Biochemist: The target is a DUF2190 family protein, or possibly one domain of it: MANTKAVHLESFEAAADLSAKQFYFVKLSANRTVNVPTAITDIPIGVLQNKPASGEAAEVMVIGRSKVSADETLTAGQLIGTSVDGQAALVEAGDTTVYRAGQVTIGAGAGEIAEAIINCVNLNVAP

The starting minibinder is: DDINVTPGEVEKLTIAELETDLKKVVDAIDDAEKTGTTYTNTGNDTVYTVATLTALKAAGNRALRKKMREA

Structure prediction before any mutation:
Amino acid sequence: MANTKAVHLESFEAAADLSAKQFYFVKLSANRTVNVPTAITDIPIGVLQNKPASGEAAEVMVIGRSKVSADETLTAGQLIGTSVDGQAALVEAGDTTVYRAGQVTIGAGAGEIAEAIINCVNLNVAP
Amino acid sequence: DDINVTPGEVEKLTIAELETDLKKVVDAIDDAEKTGTTYTNTGNDTVYTVATLTALKAAGNRALRKKMREA
Repeated sequence: MANTKAVHLESFEAAADLSAKQFYFVKLSANRTVNVPTAITDIPIGVLQNKPASGEAAEVMVIGRSKVSADETLTAGQLIGTSVDGQAALVEAGDTTVYRAGQVTIGAGAGEIAEAIINCVNLNVAP
Repeated sequence: DDINVTPGEVEKLTIAELETDLKKVVDAIDDAEKTGTTYTNTGNDTVYTVATLTALKAAGNRALRKKMREA
């Protein structure tokens, strides 16, 4: 059986208290330092795997199959990127300013935990 | 910073107005989750649950993407 949990994990510094942001997308906010996104146009570097306090190590999945916190109802097969605050939100055709960061493998309702294949190395905007 | 937007009004806002209002909603969610309580506007004493704020954020996020797509 292939390992599907993580392909690429990185350790960053948490720029703020991220203990309530497990399974949110994060962005680089400084050299090797991450924070939650503040705009849908932010470039996610990966999905936060732990609950770091400010200045602690943030474990981030850059590529792999991760739990994600859903901003809205997600269903398997849908493409996702970051919401205004780092939750997983749908990316639709014509969303040319939003980066596609993954694809849902297990859906969930808003505020719940979904599962998605994450690829934050080869980010593309929607066509 | 008091929340003054409702789900029915998000479609009427400009991109800049939505970005401003969604930041307030996100900050309110962060406060409520950190304390395990509700968020209360100081100007009108309106009480928001995390569930209500989450729904408002989702509606606003969808509206923001739609407006940017159409811009």

Structural biologist: Every structure and binding outcome here is a computational prediction, with no assay behind it.

Biochemist: How does predicted affinity change with A58→G, in the binder's third helix?

Structural biologist: It holds about steady. A58 rests against target D71, which glycine hardly reaches, so that methyl group seems dispensable. The starting design stays the baseline.

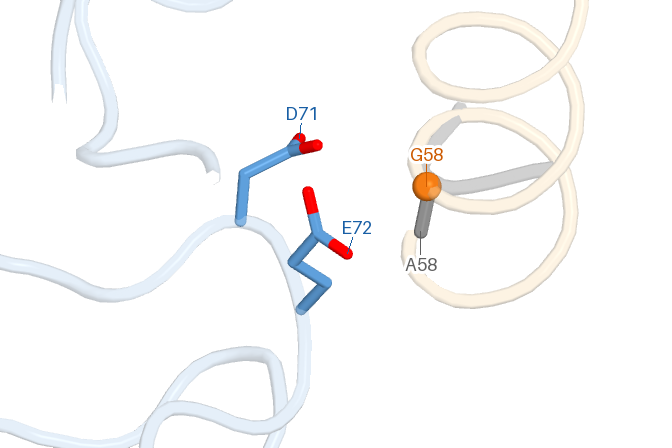
A58→G near target D71 and E72, with the old side chain gray, the new one orange and target residues blue. Only one of the repeated predictions is pictured each time, with dashes for its possible hydrogen bonds; a bond that most other predictions lack is treated as absent in the text.

Biochemist: What's the verdict on K57→N, next door?

Structural biologist: No real change in predicted binding, so it isn't kept. K57 forms salt bridges with target D71 and D85, lies against V84 and hydrogen-bonds to Q87. Asparagine hydrogen-bonds to both aspartates, and binder N61 adds a bond to D71, perhaps offsetting the lost charge.

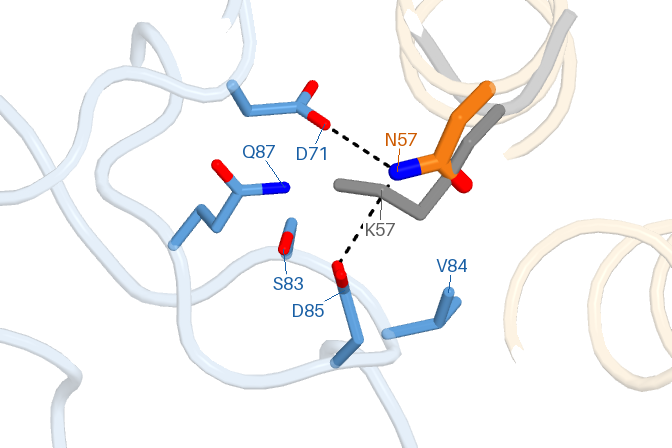
K57→N with target D71, D85 and Q87.

Biochemist: Is the A58→L design a weaker or stronger partner?

Structural biologist: Weaker, the model suggests, with no reliable bound position. Leucine may be too bulky and greasy to sit beside target D71.

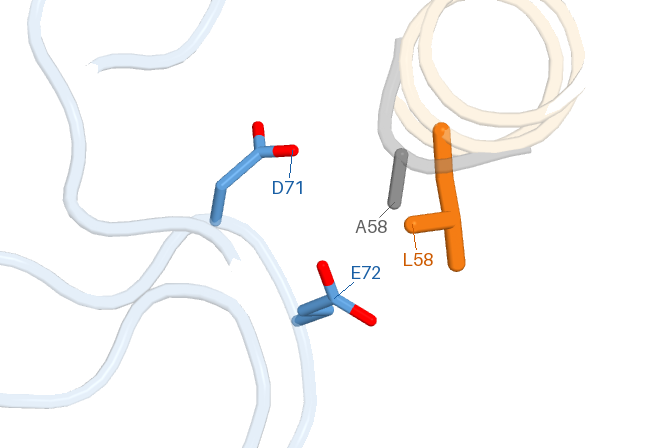
A58→L with target D71 and E72.

Biochemist: Does L64→P, farther along that helix, disrupt association?

Structural biologist: Yes, predicted association is badly disrupted. L64 makes a hydrophobic contact with target I40. Proline lacks its reach and a backbone hydrogen-bond donor, so it probably distorts the helix too.

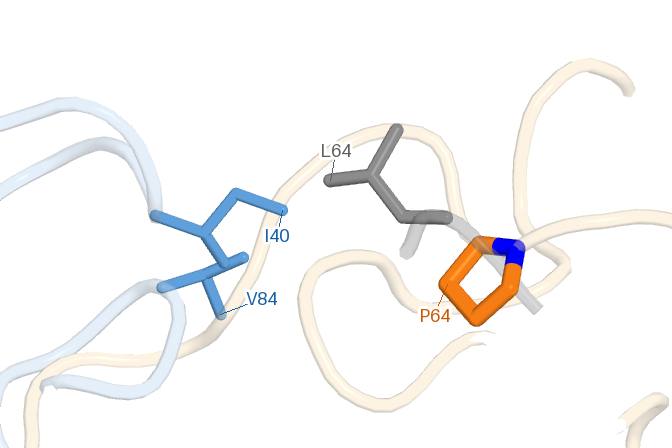
L64→P overlaid on the baseline's pose, with target I40 and V84.

Biochemist: Up, down or flat after V26→Q, in the second helix?

Structural biologist: Predicted binding is far down. V26 nestles against target D85. The variant has no trustworthy placement, but a longer polar side chain may fit poorly there.

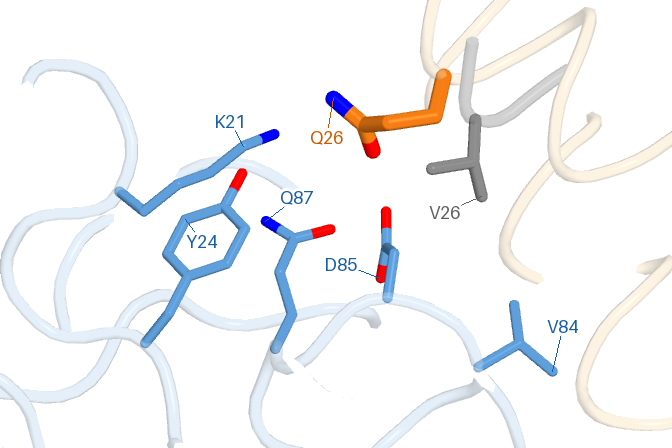
V26→Q with target K21, Y24 and D85.

Biochemist: Tell me plainly whether A58→G with R62→K helps or harms.

Structural biologist: It helps predicted binding and becomes the baseline. In the third helix, R62 has a salt bridge to target E72, which lysine scarcely reaches. Meanwhile binder R65 gains a salt bridge to target E92, and binder N61 settles against D71. Since A58→G alone is neutral, R62→K seems to make the difference, at least alongside glycine, perhaps by letting R65 rearrange.

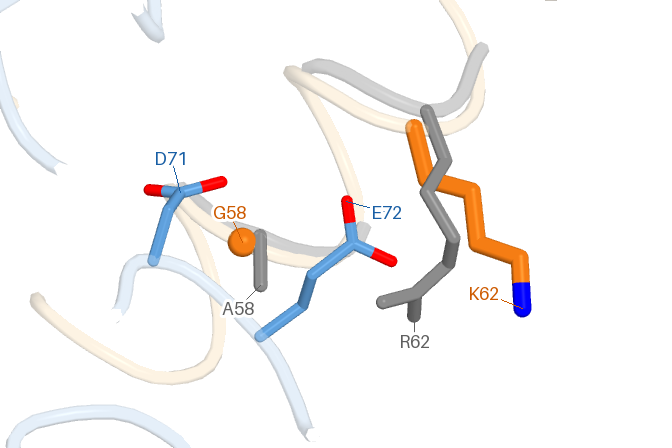
A58→G and R62→K with target D71 and E72.

Biochemist: Describe the change in affinity from K57→V.

Structural biologist: Predicted affinity falls sharply, and the binder's placement becomes uncertain. Valine has neither charge nor a side-chain hydrogen-bond donor to offer target D71 and D85, which likely explains why it fares worse than asparagine.

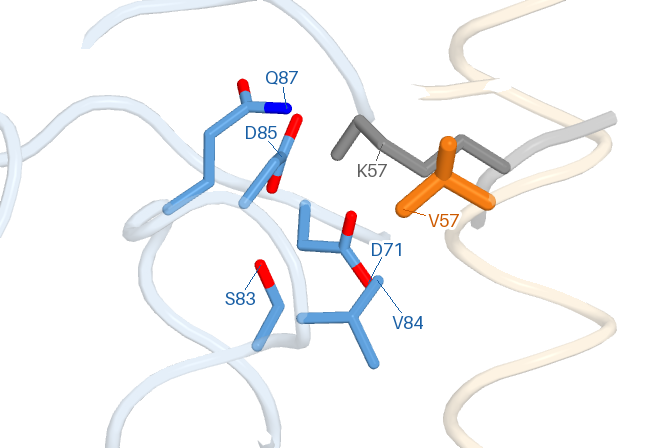
K57→V with target D71, V84 and D85.

Biochemist: Your verdict on V26→N with N61→H?

Structural biologist: Unfavorable: much weaker predicted binding, without a dependable complex. N61 fits against target D71 and S83 and hydrogen-bonds to the V84 backbone. A histidine ring might spoil that fit, or asparagine might suit the spot beside D85 less than valine. Either swap could be responsible.

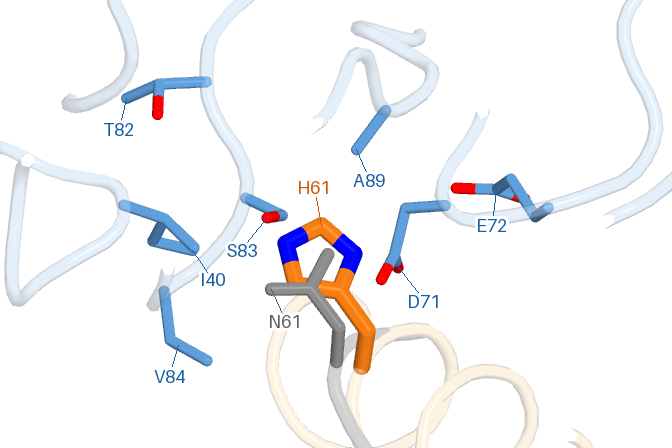
N61→H with target D71, S83 and V84.

Biochemist: Do E33→K and G58→N together make a weaker or stronger partner?

Structural biologist: Weaker, by prediction. In the second helix, E33 grazes target A20 and K21, while lysine grazes Y24. N58 hydrogen-bonds to the target's D71 backbone, but binder R65 loses its E92 salt bridge. That trade may be costly, though this design can't separate the swaps.

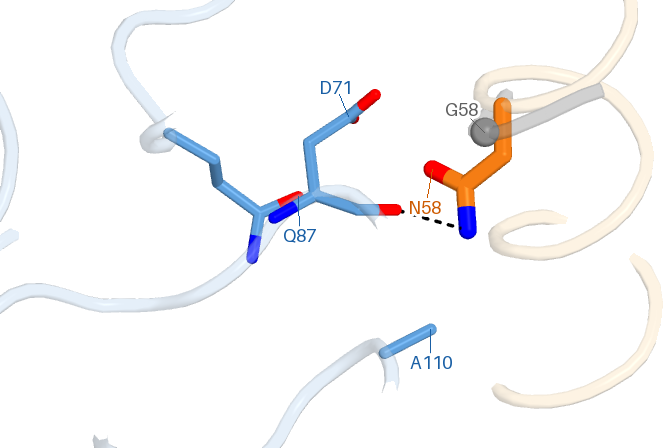
G58→N with target D71, Q87 and A110.

Biochemist: Does V26→K disrupt association?

Structural biologist: Yes, severely in the model, which finds no convincing arrangement. Lysine could in principle pair with target D85, but as with glutamine, compact shape seems to matter more than polar bonding.

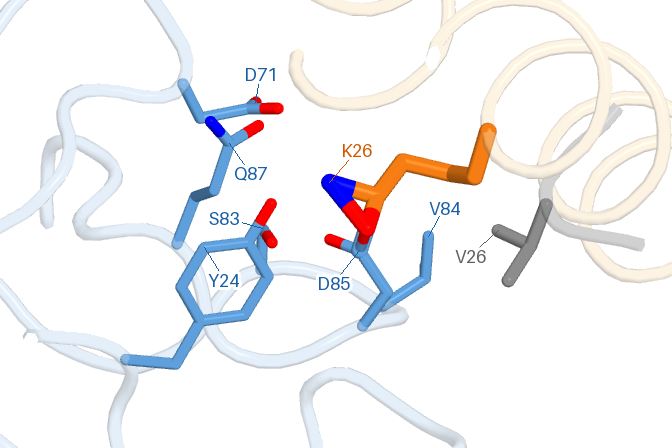
V26→K with target Y24, V84 and D85.

Biochemist: Up, down or flat after K57→E?

Structural biologist: Far down in predicted binding. Glutamate puts negative charge where lysine bridges target D71 and D85. Repulsion is the likely cause, though there's no reliable structure to inspect.

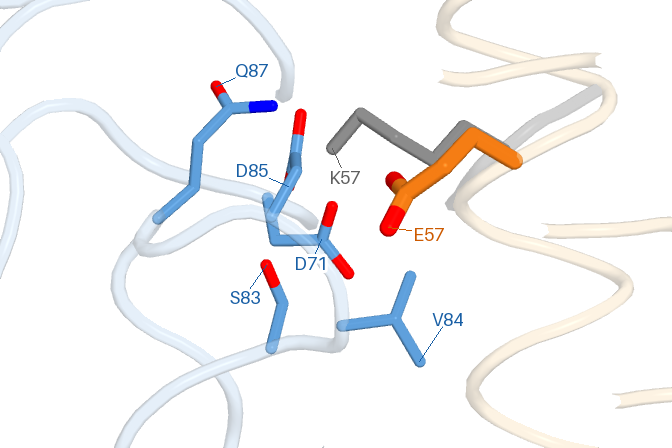
K57→E with target D71, D85 and Q87.

Biochemist: Does G58→S with M68→I help or harm?

Structural biologist: It harms predicted binding. Late in the third helix, isoleucine keeps methionine's contacts with target I40 and T97, and serine adds a hydrogen bond to the D71 backbone. But binder N61 slips off D71, and binder R65 loses its salt bridges to E92 and D95. Those losses may outweigh the new bond, whichever swap causes them.

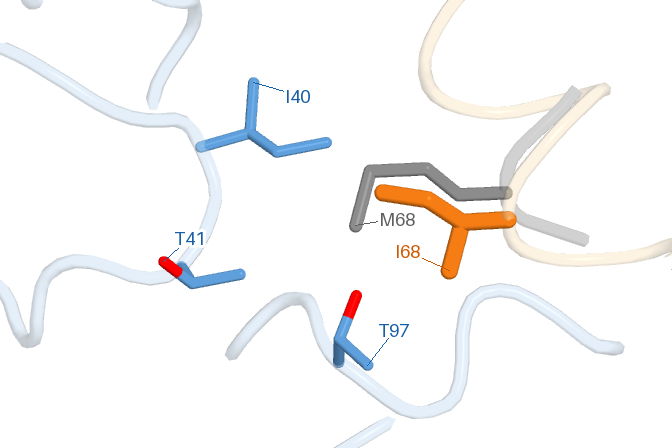
M68→I with target I40, T41 and T97.

Biochemist: What happens to affinity with L22→Y, in the second helix?

Structural biologist: Predicted affinity drops steeply, leaving the binding position unclear. L22 leans on target V84, and tyrosine's larger ring and hydroxyl may not fit that hydrophobic contact.

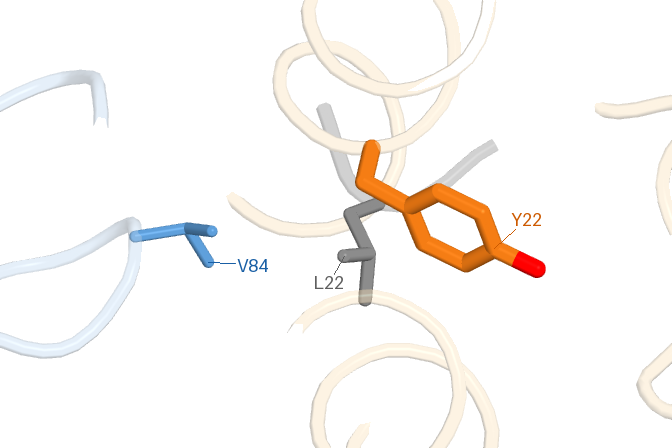
L22→Y with target V84.

Biochemist: And the verdict on K57→R?

Structural biologist: Unfavorable: weaker predicted binding. Arginine keeps the bonds to target D71, D85 and Q87 but no longer lies snugly against V84 and D85. Binder R65 also loses its salt bridges to E72, E92 and D95. The bulkier group may shift the helix, so positive charge alone seems insufficient.

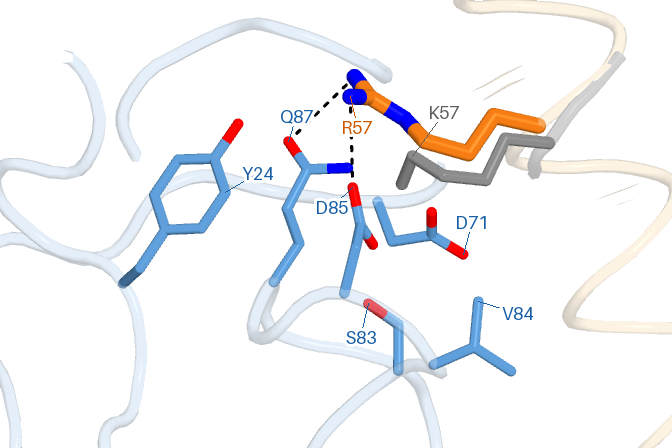
K57→R with target D71, V84, D85 and Q87.

Biochemist: Is K57→A with N61→K a weaker or stronger partner?

Structural biologist: Much weaker, the prediction says, with no credible docking. Alanine can't bond to the target's aspartates, and lysine may be too long for N61's niche by S83 and V84. The effects can't be told apart.

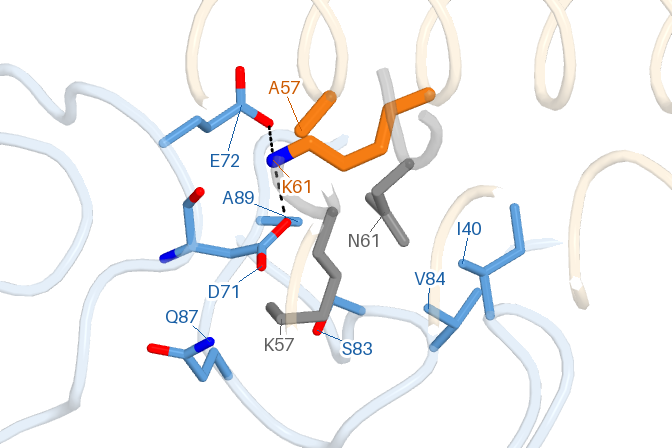
K57→A and N61→K with target D71, S83 and V84.

Biochemist: Does L64→Q with R65→I disrupt association?

Structural biologist: Yes, the predicted loss is large and the geometry unresolved. Glutamine puts a polar group by target I40. Isoleucine can't reproduce R65's salt bridges to target E72, E92 and D95 or its hydrogen bond to the L90 backbone. Both changes could contribute.

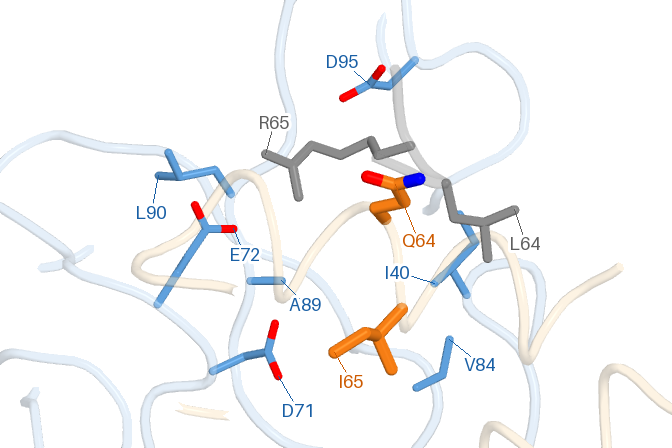
L64→Q and R65→I overlaid on the baseline's pose, with target I40, E72, L90 and D95.

Biochemist: Up, down or flat after E33→K alone?

Structural biologist: Predicted binding is up, and this is the new baseline. Where glutamate only brushes target A20 and K21, lysine hydrogen-bonds to Y24, plausibly securing the second helix. That points to G58→N as the liability in the earlier pair.

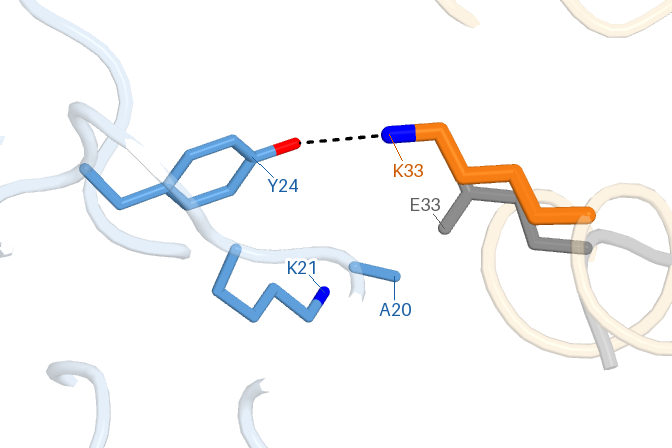
E33→K with target A20, K21 and Y24.

Biochemist: Does V5→L, in a loop near the binder's N-terminus, help or harm?

Structural biologist: It helps predicted binding and is kept. Neither residue touches the target consistently, so the contacts don't explain the gain.

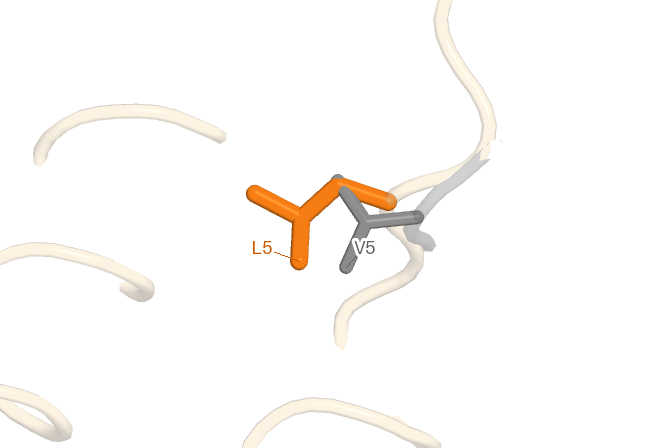
V5→L, with no target residue near enough to draw.

Biochemist: Which design is best overall?

Structural biologist: The one carrying V5→L, E33→K, A58→G and R62→K. It has a confidently modelled interface and is predicted to bind far better than the start: DDINLTPGEVEKLTIAELETDLKKVVDAIDDAKKTGTTYTNTGNDTVYTVATLTALKGAGNKALRKKMREA

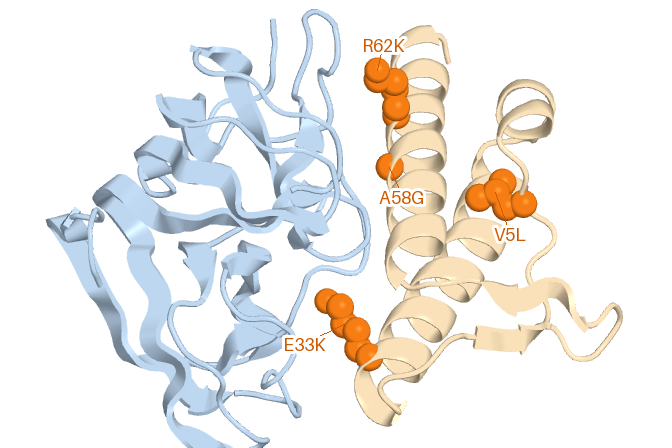
The final complex, with the target pale blue, the binder pale orange and the changed side chains as orange spheres.

Biochemist: So what does this target want from a binder?

Structural biologist: The predictions favor a third helix offering positive charges to its acidic residues: K57 to target D71 and D85, R65 to E72, E92 and D95, and R69 to E92 and D95. Asparagine is tolerated at 57 in the starting design. Binder N61 supplies a compact hydrogen-bond partner for the V84 backbone, while hydrophobic L64 and M68 cover target I40. Glycine at 58 pairs well with lysine at 62.

On the second helix, they favor compact V26 against target D85, D30 paired with K21, K33 reaching Y24, and leucine over tyrosine at 22. They argue against bulk at 58, long polar side chains at 26, proline at 64, and valine, glutamate or arginine at 57. Be wary, too, of swaps that gain a local hydrogen bond while costing R65 its salt bridges.